# A 79-residue minibinder against YtfP

The starting design laid its β-strands, a basic loop and its second helix against a largely loop-built surface of YtfP, a gammaproteobacterial protein of the gamma-glutamylcyclotransferase family. Nothing was assayed: all structures and effects on binding here are model predictions.

Target: MTEDYLFVYGTLRKDNARHDLLHRYCEFIALGRLQGSLYQVSHYPGVILSDDSRQQVIGEVYRINNKELLLAQLDDYEECSASFCEPHEYVRSRHNITLADGGQLNAWVYLYNRPTTGLKLIPSGDYLNP

Starting binder: KNYTVKYGKRRMRLYVRAKDGSYSIIYDFRKNILTIYPRSKKMSDEEAMKKVNEVMRDFGLKLKPENIIIDKSYADKFQ

Predicted complex (target, then binder):
Amino acid sequence: MTEDYLFVYGTLRKDNARHDLLHRYCEFIALGRLQGSLYQVSHYPGVILSDDSRQQVIGEVYRINNKELLLAQLDDYEECSASFCEPHEYVRSRHNITLADGGQLNAWVYLYNRPTTGLKLIPSGDYLNP
Amino acid sequence: KNYTVKYGKRRMRLYVRAKDGSYSIIYDFRKNILTIYPRSKKMSDEEAMKKVNEVMRDFGLKLKPENIIIDKSYADKFQ
């Protein structure tokens, strides 16, 4: 009955360092877009939400099969679980995602939680095609 | 010690949390930058540096001033 989705836009995407976590606990649904700006934070990217509809972040949408286990492991992976001191560099919250077919759903997203001053914008919005 | 410590392997960071909740310190091994996050804007820079120096001494860190940041911008956002 309750469906949970995950939107990933960086190192958790296909062909990146997201192997066992996503493949074992998630089912790929579609490519999707989040209204936001994508930055190269370090060897990993980050997203800030945007009120500008021209700014879009490309990502992958997954249906979550085991919410509590998956999200606990992802929070540790993103170093934003309760055992890591605040402020967390990433925060997890639900946001509207537009699917490739035009459908919409609400998905969990790890958003960047630091100033973006001095970070390089990835103009394409697509970490795999900067 | 008056703080707890966690190492974050993915981002290569040392996370330090004061047991009384008055500050956090995050040291980034890749950038060699240490940032202290006071919980209250009322913590003076001098007090913040005392906490930083204690942590640096305990971990054998010797950082130049340009690699030490006092960041009060999150002080009213802690839970």

The binder's R10 and R11 sat against target Y77, E78 and E79. Its strands crossed target S83 to C85, while helix 2 rested on target E86 and P87. Each variant was built on and compared with the reference, meaning the best design up to that point.

## Around the rim

Under F78→Y, the predicted interface was about as strong as before. This helix 2 position packed against target E86 and P87 with either ring, and the hydroxyl found no partner. F78 stayed.

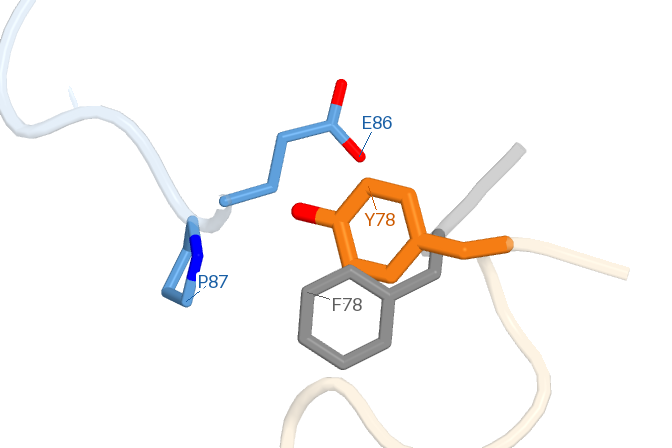
F78→Y beside target E86 and P87, with the old side chain gray, the new one orange and target residues blue. Only one of the repeated predictions is pictured each time, with dashes for its possible hydrogen bonds; the discussion ignores those that don't recur across predictions.

R30→G weakened predicted affinity and was dropped. The loop arginine had lain against target H43 and hydrogen-bonded to it. Glycine offered no side chain for either job and may also have loosened the loop.

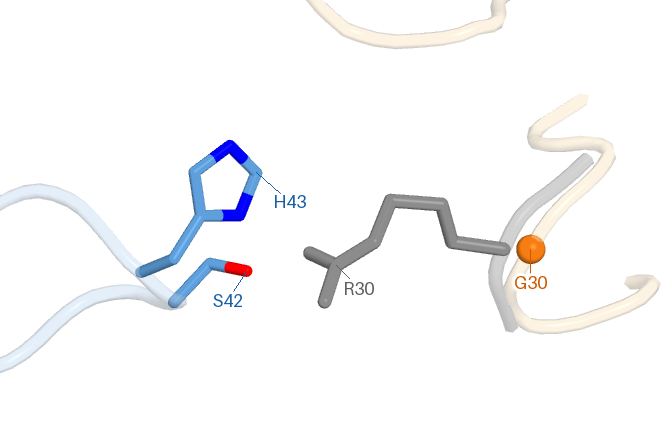
R30→G near target S42 and H43.

K6→I/Y37→F/Q79→E was expected to lower affinity and was not kept. On strand 1, I6 still packed on target S83 and F84 but lacked lysine's hydrogen bond to S83. On strand 4, F37 kept target P87 but had no hydroxyl for target R114. The binder's last residue stopped brushing target E86. The lost hydrogen bonds were plausible causes, though no substitution was isolated.

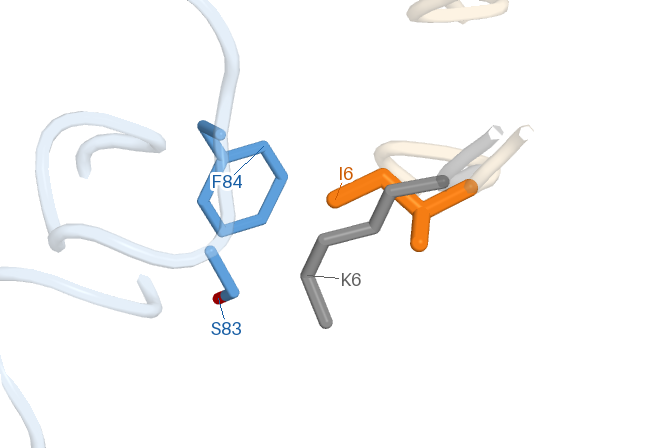
K6→I against target S83 and F84.

## The strand faces and their surroundings

With R13→H, the modelled interface became stronger. On strand 2, arginine had hydrogen-bonded to target Y44 and formed a salt bridge with target E89, but it also sat near the like charge of target R114. Histidine only grazed Y44 and E89, while binder M12 gained packing on target H43 and binder K31 bonded to the target V41 backbone. Less repulsion and better seating may have outweighed the lost bonds. This became the reference.

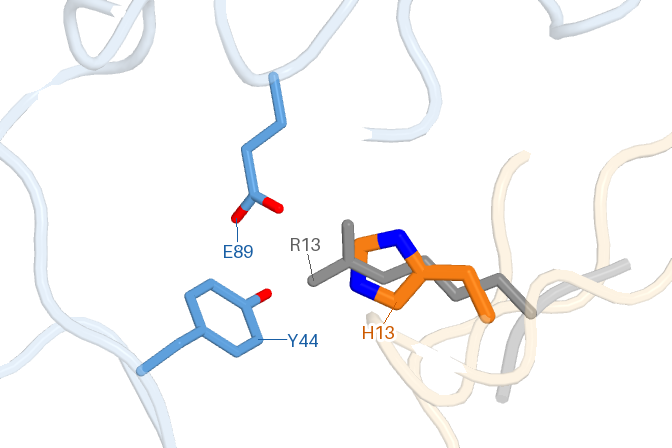
R13→H near target Y44 and E89.

T35→E reduced predicted affinity and was discarded. Threonine on strand 4 had made no lasting contact, and glutamate formed a salt bridge with target R114. However, binder R10 lost its hold on target T11 and H43 and its packing on Y77, and binder K9 approached the positive target R18. Even with new salt bridges from binder R10 and R11, the loop's rearrangement apparently cost more than it returned.

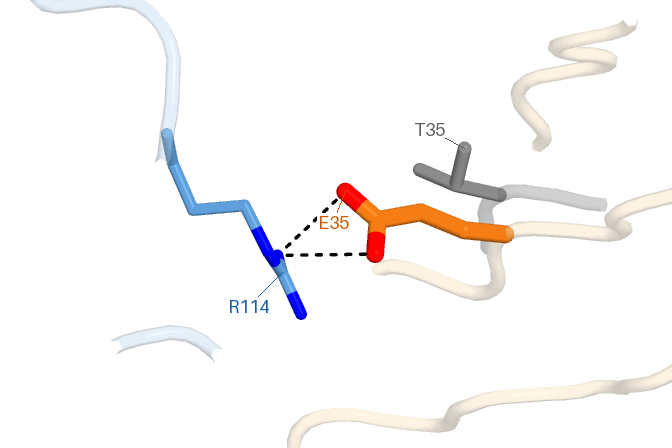
T35→E beside target R114.

V16→Q/S24→R/R39→I was expected to cut affinity sharply and was rejected. The model could not place this binder reliably. Binder V16 and R39 had been marginal contacts, whereas S24 on strand 3 had nestled against target C85 and bonded to the target E86 backbone. Arginine might not have fitted there, but that remained a guess.

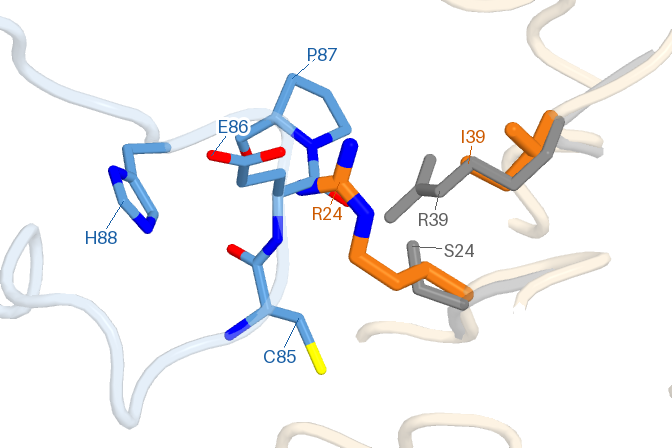
S24→R and R39→I, overlaid on the earlier design's pose, near target C85, E86, P87 and H88.

Under K6→F/Y74→D/F78→Y, predicted binding became far weaker, again without a trustworthy pose, so the reference stood. F78→Y alone had been harmless, which pointed toward the other two. Phenylalanine added bulk beside target S83 and F84, while aspartate replaced a helix 2 ring that had covered target P87 and bonded to the target N113 backbone.

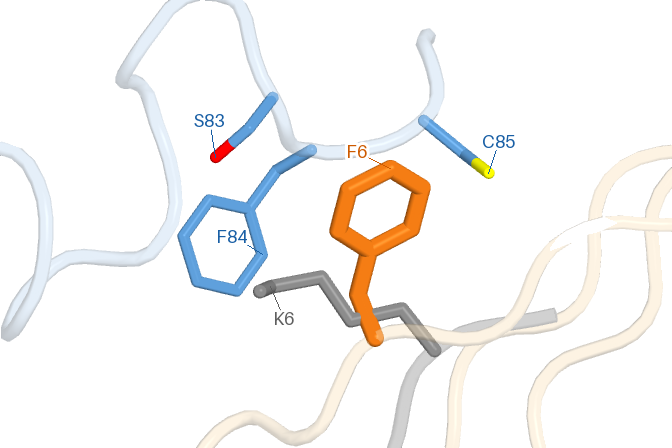
K6→F beside target S83, F84 and C85.

## The loops facing target H43 and E78

R10→A greatly weakened predicted affinity and was dropped. Alanine kept the backbone hydrogen bonds to target H43 and E79 and some packing on Y77, but lost the side-chain bonds to target T11 and Y77. Binder K9, R11 and M12 also shed contacts, suggesting that a long side chain here steadied the whole loop.

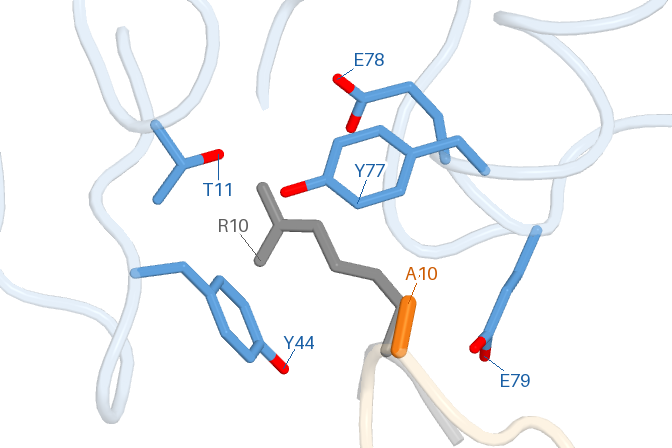
R10→A among target T11, Y44, Y77, E78 and E79.

R11→L was expected to lower affinity substantially and was not kept. Leucine still packed among target Y44, E79 and Y90, but could supply neither arginine's salt bridge to target E78 nor its hydrogen bond to that residue's backbone. New bonds from binder H13 and R30 did not compensate. Hydrophobic filling seemed insufficient in this acidic site.

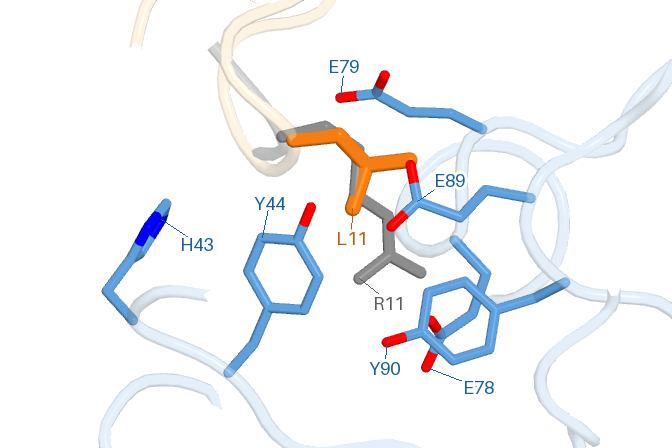
R11→L among target Y44, E78, E79, E89 and Y90.

With R30→Y, the computed interface became much weaker, and arginine stayed. The ring packed on target H43 without hydrogen-bonding to it, while binder R10 lost contacts with target T11, H43 and Y77. The rigid ring may have displaced the neighbouring loop.

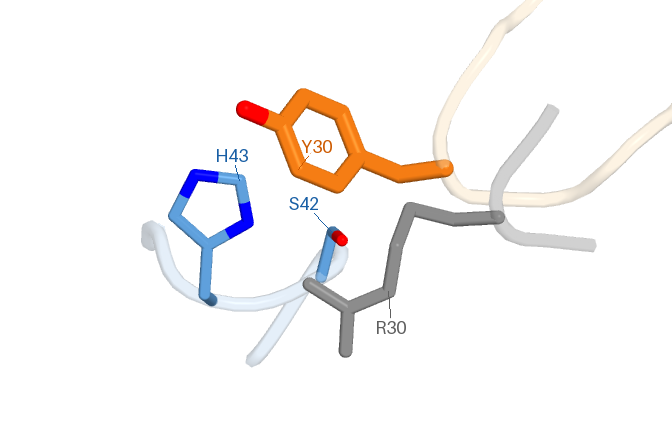
R30→Y near target S42 and H43.

R11→K brought a large drop in predicted affinity and was rejected. Lysine preserved the charge, the packing and the bonds to the target backbone, but its salt bridge went to target E89 instead of E78. Binder K9 also lost its backbone bond to target E79. Together with the leucine result, this suggested that the site needed arginine's flat, multi-donor guanidinium paired with E78.

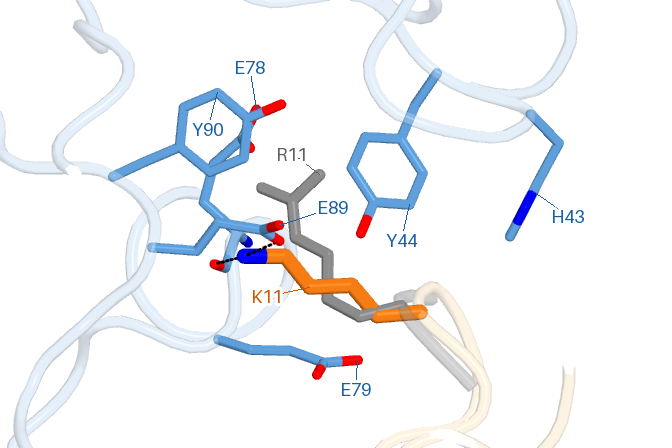
R11→K among target Y44, E78, E79, E89 and Y90.

## Helix 2, strand 2 and the adjoining loops

F78→H was expected to leave affinity roughly intact, and the reference was unchanged. Histidine made no persistent target contact, and binder Y74 came off target P87 too. Packing at this end of the binder apparently contributed little.

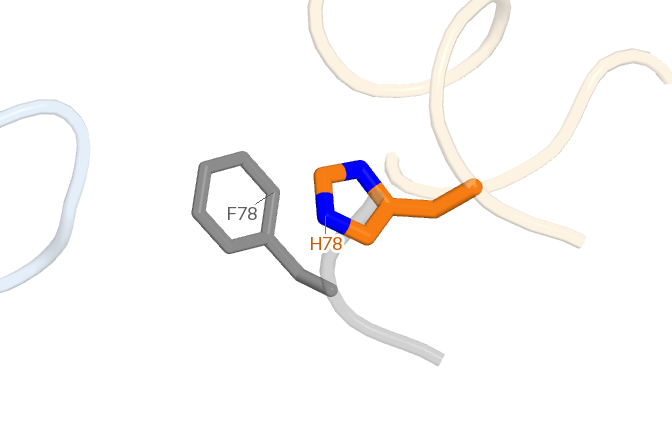
F78→H, with the old binder overlaid on the new pose and no target residue close enough to draw.

Under K6→L/M12→P/F78→Y, the predicted interface weakened greatly, and the variant was discarded. Binder Y78 packed as before, L6 kept only target F84, and P12 left target H43. Binder R10 lost its hydrogen bonds to target T11, H43 and Y77. Proline, which fits strands poorly, could have distorted the adjacent loop, although it was never tried alone.

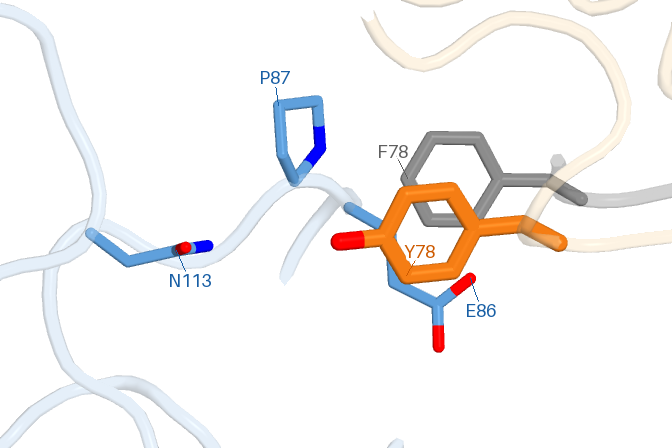
F78→Y near target E86, P87 and N113.

M12→G lowered predicted affinity and was dropped. Methionine's packing on target H43 vanished, as did binder K9's backbone bond to target E79. Like the proline variant, this fitted the idea that position 12 supported the loop as well as touching the target.

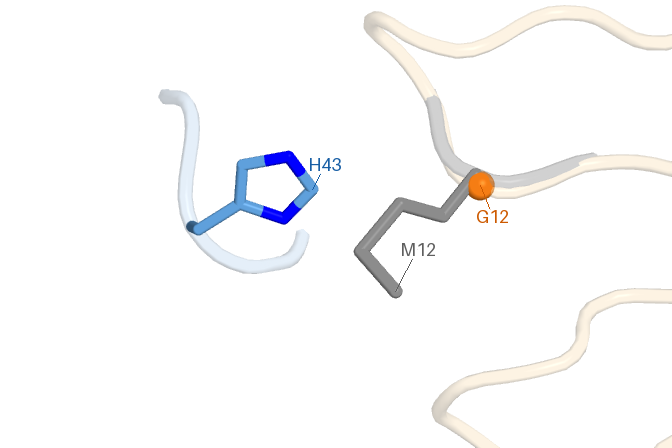
M12→G beside target H43.

R11→A/Y15→L/R17→K was expected to reduce affinity severely and was rejected, with no dependable pose to inspect. Besides removing the binder's R11 side chain, it altered two strand 2 contacts. Y15 had bonded to target E79 and packed on E79, F84 and C85, and R17 had bonded to the target backbone at A82 and F84. Given the earlier results, losing R11 might have been enough, so the other two could not be judged.

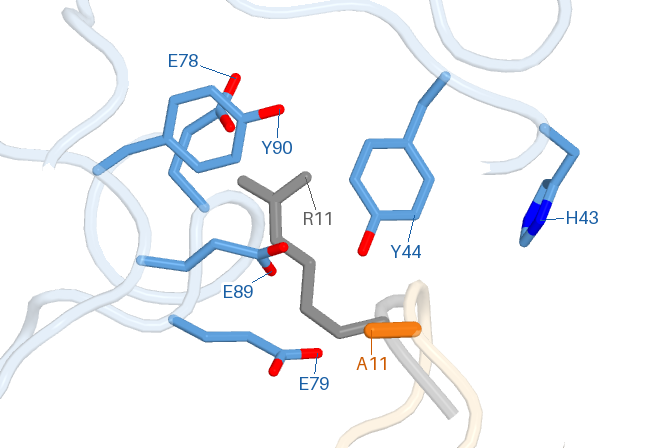
R11→A among target Y44, E78, E79, E89 and Y90.

With R10→K, the modelled interface became stronger. Lysine kept the hydrogen bond to target T11, the backbone bonds to H43 and E79, and the packing on Y77. It gave up the bond to target Y77 and some other packing, but added a salt bridge to target E78. Unlike alanine, it retained reach and charge, and its smaller tip probably paired better with E78. This became the reference.

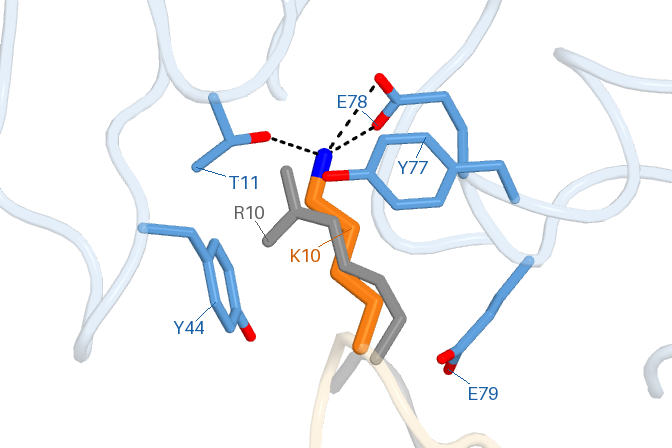
R10→K among target T11, Y44, Y77, E78 and E79.

R30→K/S44→P/Y74→L improved predicted affinity and was carried forward. Binder K30 only skimmed target S42 and H43. Binder P44, like serine, made no stable contact, though it may have stiffened its loop. Binder L74 kept the packing on target P87 without the bond to N113, and binder D71 gained a salt bridge with target R114. No single substitution could be credited.

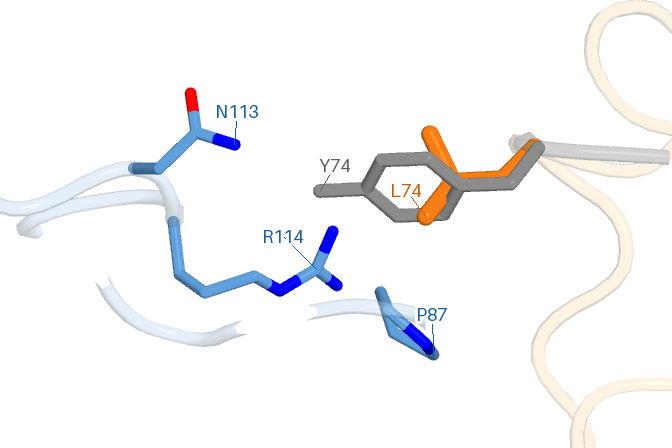
Y74→L near target P87, N113 and R114.

## What the YtfP surface favors

The best design carried R10→K/R13→H/R30→K/S44→P/Y74→L. Its predicted binding was far better than the starting design's, with a confidently modelled interface.

Final binder: KNYTVKYGKKRMHLYVRAKDGSYSIIYDFKKNILTIYPRSKKMPDEEAMKKVNEVMRDFGLKLKPENIIIDKSLADKFQ

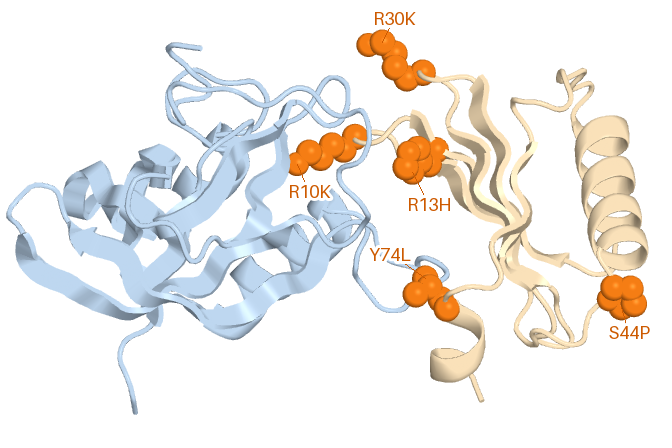
The final complex, with the target pale blue, the binder pale orange and side chains that differ from the start as orange spheres.

The predictions favor a basic binder loop anchored on target E78 and E79. That means arginine at position 11, packed among target Y44 and Y90, and a long positive side chain at 10, preferably lysine, reaching target T11 and E78. Position 12 favors a side chain such as methionine against target H43, and 13 favors histidine over arginine near target R114. At 30, the better designs had arginine or lysine.

Binder Y15, R17 and S24 held the target's E79 to E86 stretch in the final model, though none was tested alone. Position 74 accommodated tyrosine or leucine over target P87, and 78 was permissive.

The predictions argue against replacing binder R11, shortening 10 to alanine, or placing glycine at 12 or 30, tyrosine at 30 or glutamate at 35. An extra salt bridge is unlikely to help if it unseats the basic loop.